# Designing a nanobody against a FAS1-like dehydratase domain

A site that mixes hydrophobic and charged side chains poses two problems at once. A binder has to cover the nonpolar surface closely, and it has to supply partners for any polar groups that it takes out of water. The target here, a FAS1-like dehydratase domain-containing protein from Bacillaceae, presented such a site, spread across helices and strands.

Target sequence: MTQLLEGRRSEVVDITVTEQMVRDYLEVIGADMEQLHIPVTMPFIFWHKLETPWLHNAGTLVHGEQAFMTHVPLSIGSTYQCHVEVKRARTKGSMQFLEHVLEVKDGDQLMCESISTIIVIGGGSK

Starting nanobody (VHH) sequence: QVQLVESGGGLVQAGGSLRLSCAASGFNIFFLIMHWYRQAPGKEREWVAAILVMENITHYADSVKGRFTISRDNAKNTVYLQMNSLKPEDTAVYYCNVLLSGVDSDDKKYWGQGTQVTVSA

A model of the two together, with the target as the first chain:
Amino acid sequence: MTQLLEGRRSEVVDITVTEQMVRDYLEVIGADMEQLHIPVTMPFIFWHKLETPWLHNAGTLVHGEQAFMTHVPLSIGSTYQCHVEVKRARTKGSMQFLEHVLEVKDGDQLMCESISTIIVIGGGSK
Amino acid sequence: QVQLVESGGGLVQAGGSLRLSCAASGFNIFFLIMHWYRQAPGKEREWVAAILVMENITHYADSVKGRFTISRDNAKNTVYLQMNSLKPEDTAVYYCNVLLSGVDSDDKKYWGQGTQVTVSA
């Protein structure tokens, strides 16, 4: 039986923000790479380091709404504790609308959040 | 196992077009930045284009801007490079590339074997 995905979360992973990671991101968004900085939108790419088994083999993934919240700016060279959680799940026909919040922390300090709606089309829930 | 396989290269006359493909396996491109690079004989490897797959944000080297288009097909886990108005200067081996977490948590660049593009005058 397919279960509701709301509340699914990844393990917490330590992610170091490296210069190479920043250069990769600045390059794709066409930003100046002579003076490295971490754009407020960059935490979105931390997804690739997080295990999200509920999205594996889940059908076709489509990106919906995207938002970012920055409370404390990130630093290049620093390591942060990151995880992602499905905060809200809705099903409509063959589509599931999954609001994911990716949190970036330094100890108890919430640094920033990436809020992504991912739409799963045609697959079953895991 | 992470694998990138380029295809679609060939011999074409100046002014012509080719479409390259980069099929990915062992990971989902949806969350990643995918790149195309090229290397001509005796020259340094040169960045060509990148795509932030989920957002469909793209950027290009000045030498190819307006002539090349990077795109993706999430269902096929594949990235493309449409190359129009080709010039002899575009002759190179074309590689796709991704920066991805390695086995020991260090980031690692993964490369395909490349596909040859030859543009004759």

All structures and outcomes were computed, not measured, with each substitution's effect inferred from how a structure prediction model rated the interface. Each variant was made from the running best and compared with it. Residues are numbered sequentially along each chain, without an antibody numbering scheme.

1. L99->Y, in the binder's CDR3, was predicted to be deleterious. The leucine had rested against Q20 and D24 on a target helix, and with tyrosine the nanobody could not be placed confidently. The larger, stiffer ring may have fitted poorly in these surroundings, but there were no reliable new contacts to confirm this. The starting design remained the running best.

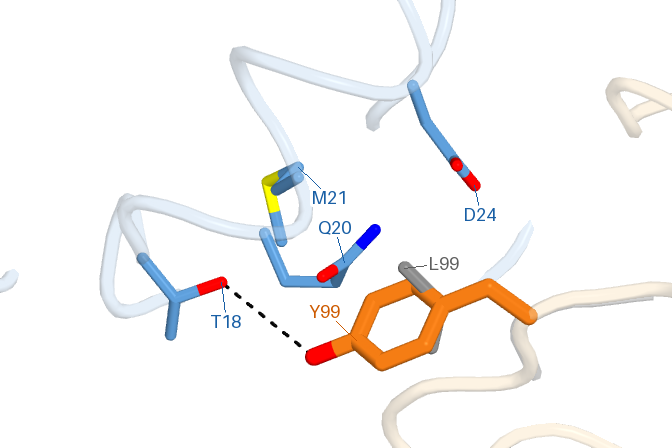
Binder L99->Y beside target T18, Q20, M21 and D24, with the old side chain gray, the new one orange and target residues blue. Dashes in these pictures mark polar contacts in a single prediction; the text goes by what most predictions agree on, which may be fewer bonds.

2. L32->I, in CDR1, scored about level with the running best and was not kept. Both isomers lay against target H48, suggesting that the position of the branch mattered little. Elsewhere, binder H35 lost its hydrogen bond to target E27, at no evident net cost.

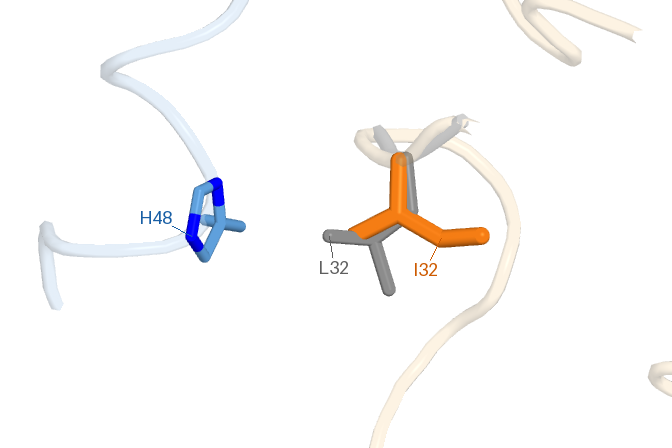
Binder L32->I beside target H48.

3. E55->R, in CDR2, gave a far better predicted binder. The glutamate had touched target F44, whereas the arginine lay against both F44 and the target's strand residue H63. Arginine is longer and ends in a flat, positively charged group that pairs well with aromatic rings, which plausibly suited this patch better than a carboxylate did. This variant became the running best.

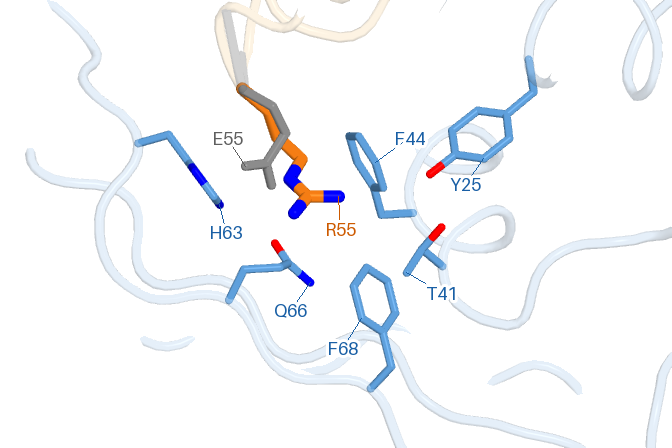
Binder E55->R among target Y25, T41, F44, H63, Q66 and F68.

4. L32->N in CDR1 and K109->R in CDR3, made together, scored above the running best, and both were carried forward. The asparagine only grazed target H48, where the leucine had packed. Binder K109 had hardly reached target Q20, but R109 formed a salt bridge with target D24. Binder F31, S101 and D107 also gained packing against target L55, K49 and T18, respectively, while binder L99 lost its contact with target D24. The salt bridge is an attractive explanation, although this variant could not separate the two substitutions.

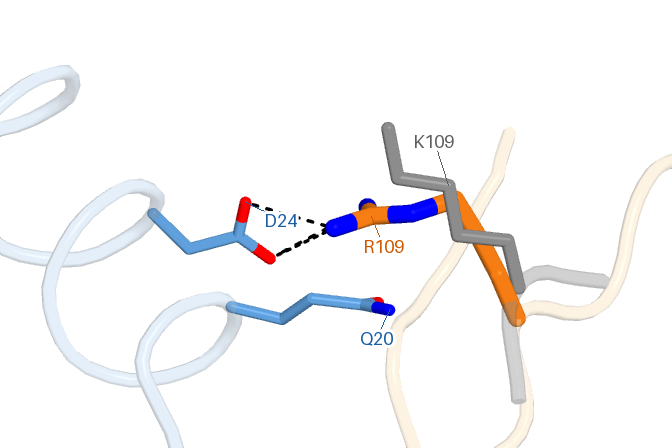
Binder K109->R beside target Q20 and D24.

5. I33->D, in CDR1, was predicted to be strongly deleterious and was discarded. The isoleucine had sat against target D24, Y25 and V28, along one face of a helix, and the variant yielded no reliable binding arrangement. Aspartate probably both removed nonpolar packing and brought a negative charge close to that of target D24.

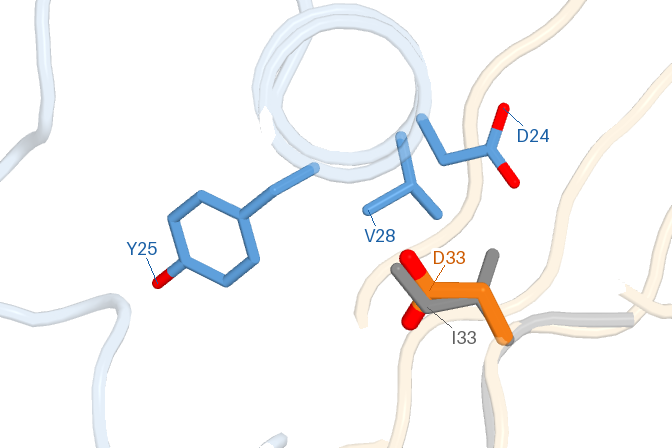
Binder I33->D, laid onto the earlier design's pose, beside target D24, Y25 and V28.

6. I51->L, in CDR2, was predicted to be neutral, so the isoleucine stayed. Either side chain only brushed target V28, and a new contact between binder H59 and target E27 brought no clear advantage. A conservative exchange at so marginal a contact presumably had little to alter.

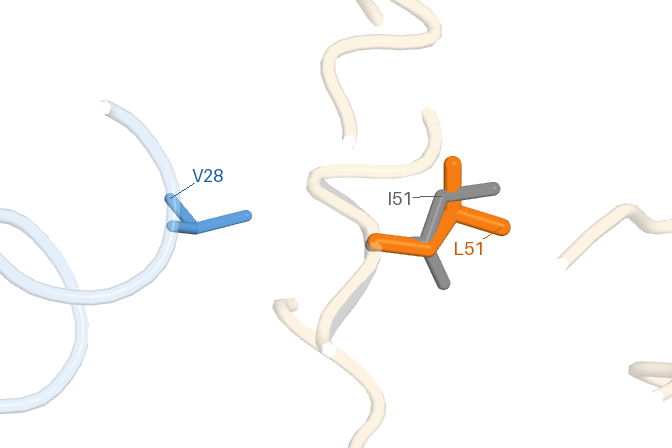
Binder I51->L beside target V28.

7. R55->E and R109->K, which restored two starting residues, scored far below the running best. Binder position 55 kept target F44 but lost H63, and position 109 gave up its salt bridge to target D24 without finding another stable partner. Binder F31, S101 and D107 also lost packing against target H48, K49 and T18, respectively. Since binder N32 was still present, the result supported the value of the arginines as a pair, without apportioning the loss between them. Both were retained.

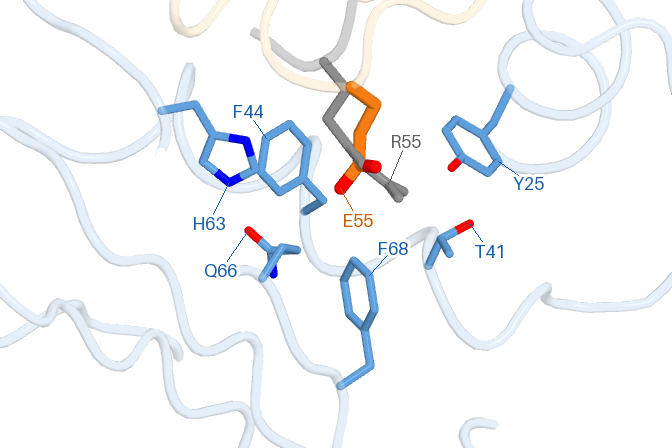
Binder R55->E among target Y25, T41, F44, H63, Q66 and F68.

8. H59->F, in CDR2, made a far poorer predicted binder and was dropped. The histidine had fitted against target V28 and G30, where a helix gives way to a loop, and with phenylalanine the modelled placement became uncertain. The smaller size or the polar nitrogens of histidine may have mattered, but the contacts could not settle the cause.

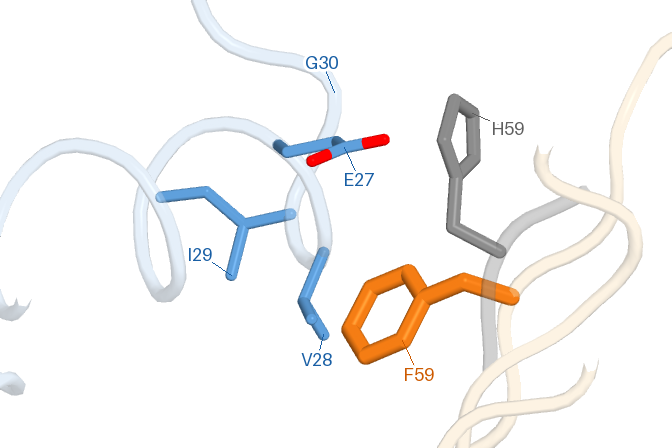
Binder H59->F beside target E27, V28, I29 and G30.

9. N32->F, in CDR1, scored below the running best, which kept its asparagine. The phenylalanine packed against target H48, which the asparagine had scarcely touched, so closer contact did not mean a better prediction. Since leucine and isoleucine had also packed there and scored alike, the bulk of the ring may have been the difficulty, though the contacts did not show this.

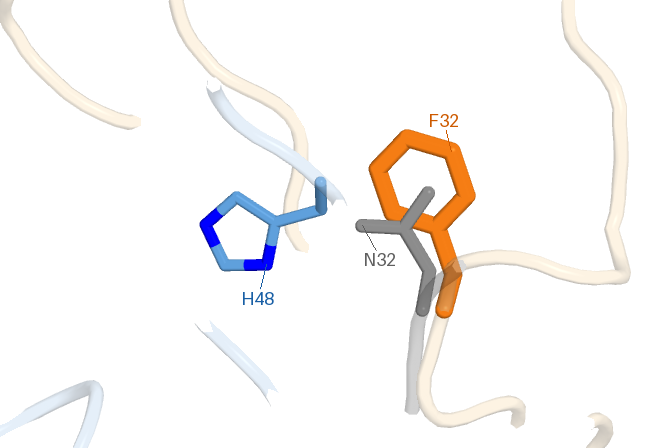
Binder N32->F beside target H48.

10. L100->P, in CDR3, was predicted to be deleterious and was not adopted. The leucine had no persistent target partner, and the proline made only a glancing contact with target H48. Next door, binder S101 stopped packing against target K49. Proline restricts the backbone and lacks an amide hydrogen, so it may have disturbed the shape of the loop.

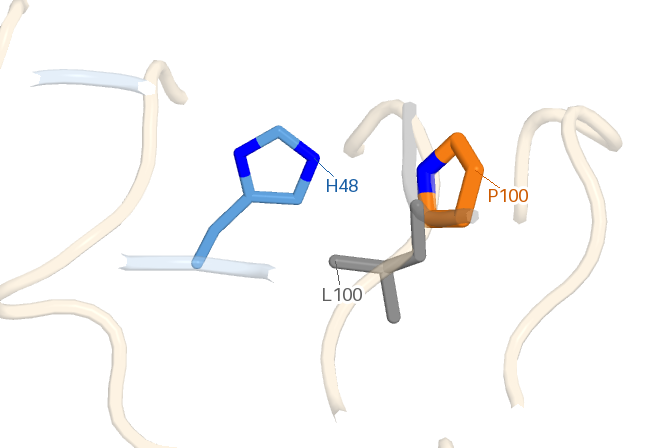
Binder L100->P beside target H48.

11. L99->Y and S105->G, both in CDR3, together scored about the same as the running best, and neither was kept. The tyrosine preserved the leucine's packing against target Q20 and M21 and added a hydrogen bond to target T18. The glycine lost the serine's faint contacts with target D14, T16 and K49. Meanwhile, binder D107 lost its hydrogen bond and packing with target T18, and binder S101 its packing with target K49, so gains and losses may have cancelled. L99->Y alone had scored below the starting design, and either the glycine or the substitutions accepted since then could explain the difference.

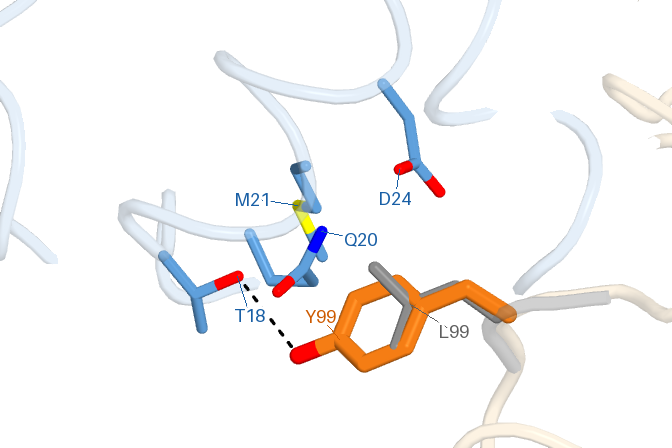
Binder L99->Y beside target T18, Q20, M21 and D24.

12. I33->V, in CDR1, scored far below the running best and was rejected. Valine, just one carbon smaller, still reached target V28 but no longer D24 or Y25. Binder L99 gained contact with target D24, while binder D107 lost packing against target T18. Taken with the aspartate variant, this suggested that hydrophobic character alone was insufficient, and that the position needed the reach of isoleucine too.

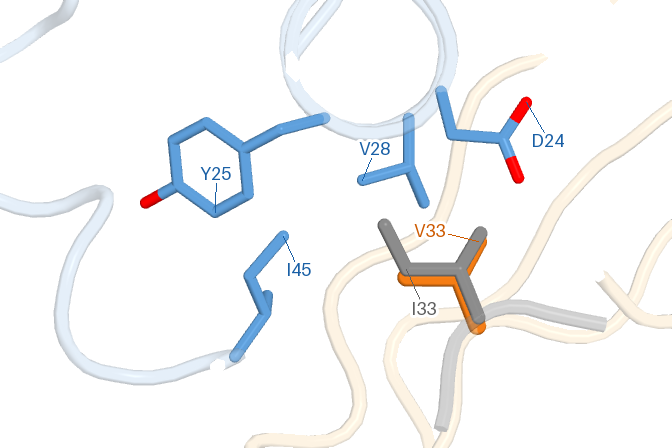
Binder I33->V beside target D24, Y25, V28 and I45.

13. D107->N, in CDR3, gave a poorer predicted binder, so the aspartate stayed. It had hydrogen-bonded to target T18 and packed against T18 and M21, whereas the asparagine only skimmed target T18, Q20 and M21. The two side chains are nearly the same size, which points to the charge, or the stronger hydrogen-bond acceptance of a carboxylate, as the likely difference.

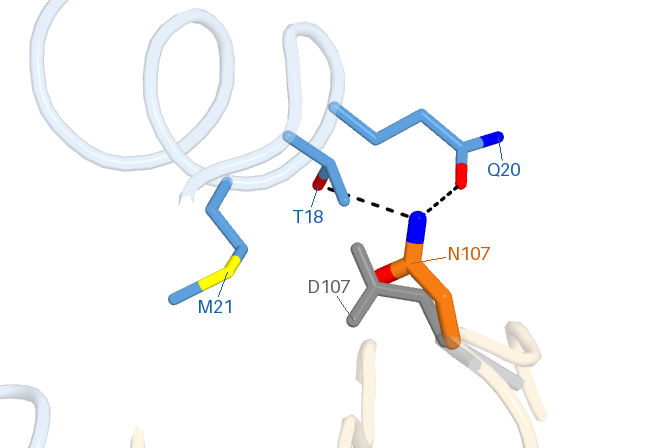
Binder D107->N beside target T18, Q20 and M21.

14. L100->R, in CDR3, was predicted to be beneficial and entered the running best. Where the leucine had made no lasting contact, the arginine formed a hydrogen bond to the backbone of target H48. Binder M54 also gained packing against target I118. A long hydrogen-bond donor probably reached a carbonyl that leucine could not use. Binder S101 lost its packing against target K49, as it had with proline, so that loss alone was unlikely to explain the proline result.

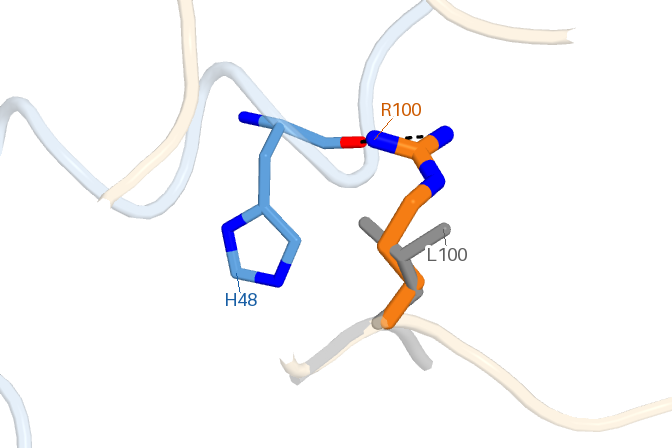
Binder L100->R beside target H48.

15. A50->D, in CDR2, was predicted to be strongly deleterious, and the alanine was retained. Its methyl group had sat against target V28, and no dependable model of the complex emerged with aspartate. A larger, charged group would probably be crowded and poorly hydrated there, and might also be repelled by target E27.

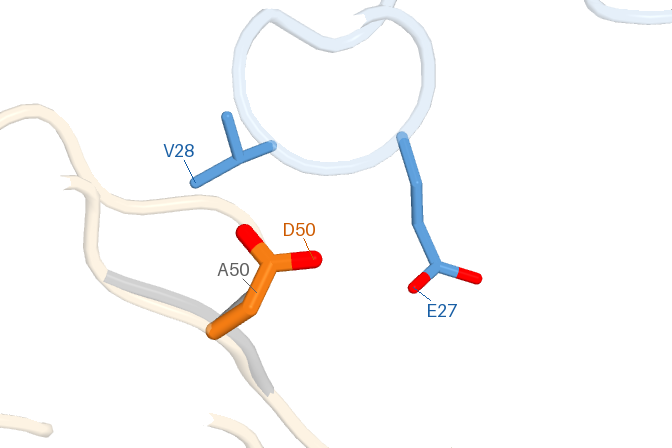
Binder A50->D, laid onto the earlier design's pose, beside target E27 and V28.

The best design overall was variant 14, carrying L32->N, E55->R, L100->R and K109->R. It was a far better predicted binder than the starting nanobody, and its interface was modelled with confidence.

Final sequence: QVQLVESGGGLVQAGGSLRLSCAASGFNIFFNIMHWYRQAPGKEREWVAAILVMRNITHYADSVKGRFTISRDNAKNTVYLQMNSLKPEDTAVYYCNVLRSGVDSDDKRYWGQGTQVTVSA

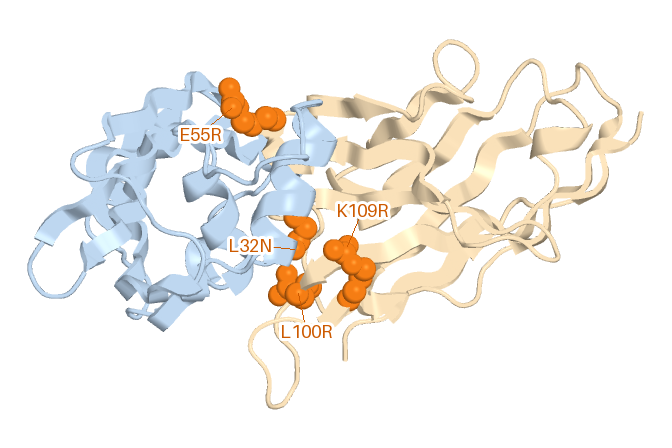
The whole final complex, with the target pale blue, the binder pale orange and the side chains that differ from the start shown as orange spheres.

Against this target, the predictions favored a closely fitted, largely nonpolar core. Binder I33, A50, L52 and H59 gathered around target V28, and the variants supported isoleucine at 33, the small alanine at 50 and histidine at 59. Binder F30, F31 and M54 covered the target surface that includes F44, W47, H48 and L61 to H63, while binder H35 and framework W47 hydrogen-bonded to target E27. These last five positions, like binder L52, were never varied, so their roles rested on the modelled contacts alone.

Around that core, the predictions favored charged side chains with specific partners. Binder R55, against target F44 and H63, and binder R100, reaching the backbone of target H48, were each supported by a single substitution. Binder R109 bridged to target D24, but was only ever changed alongside another residue. Binder position 107 favored an aspartate, which engaged target T18 and K49 in the final model. The choices predicted to be worth avoiding in the binder were acidic residues at 33, 50 and 55, a shorter side chain at 33, phenylalanine at 32 or 59, proline at 100 and a neutral amide at 107.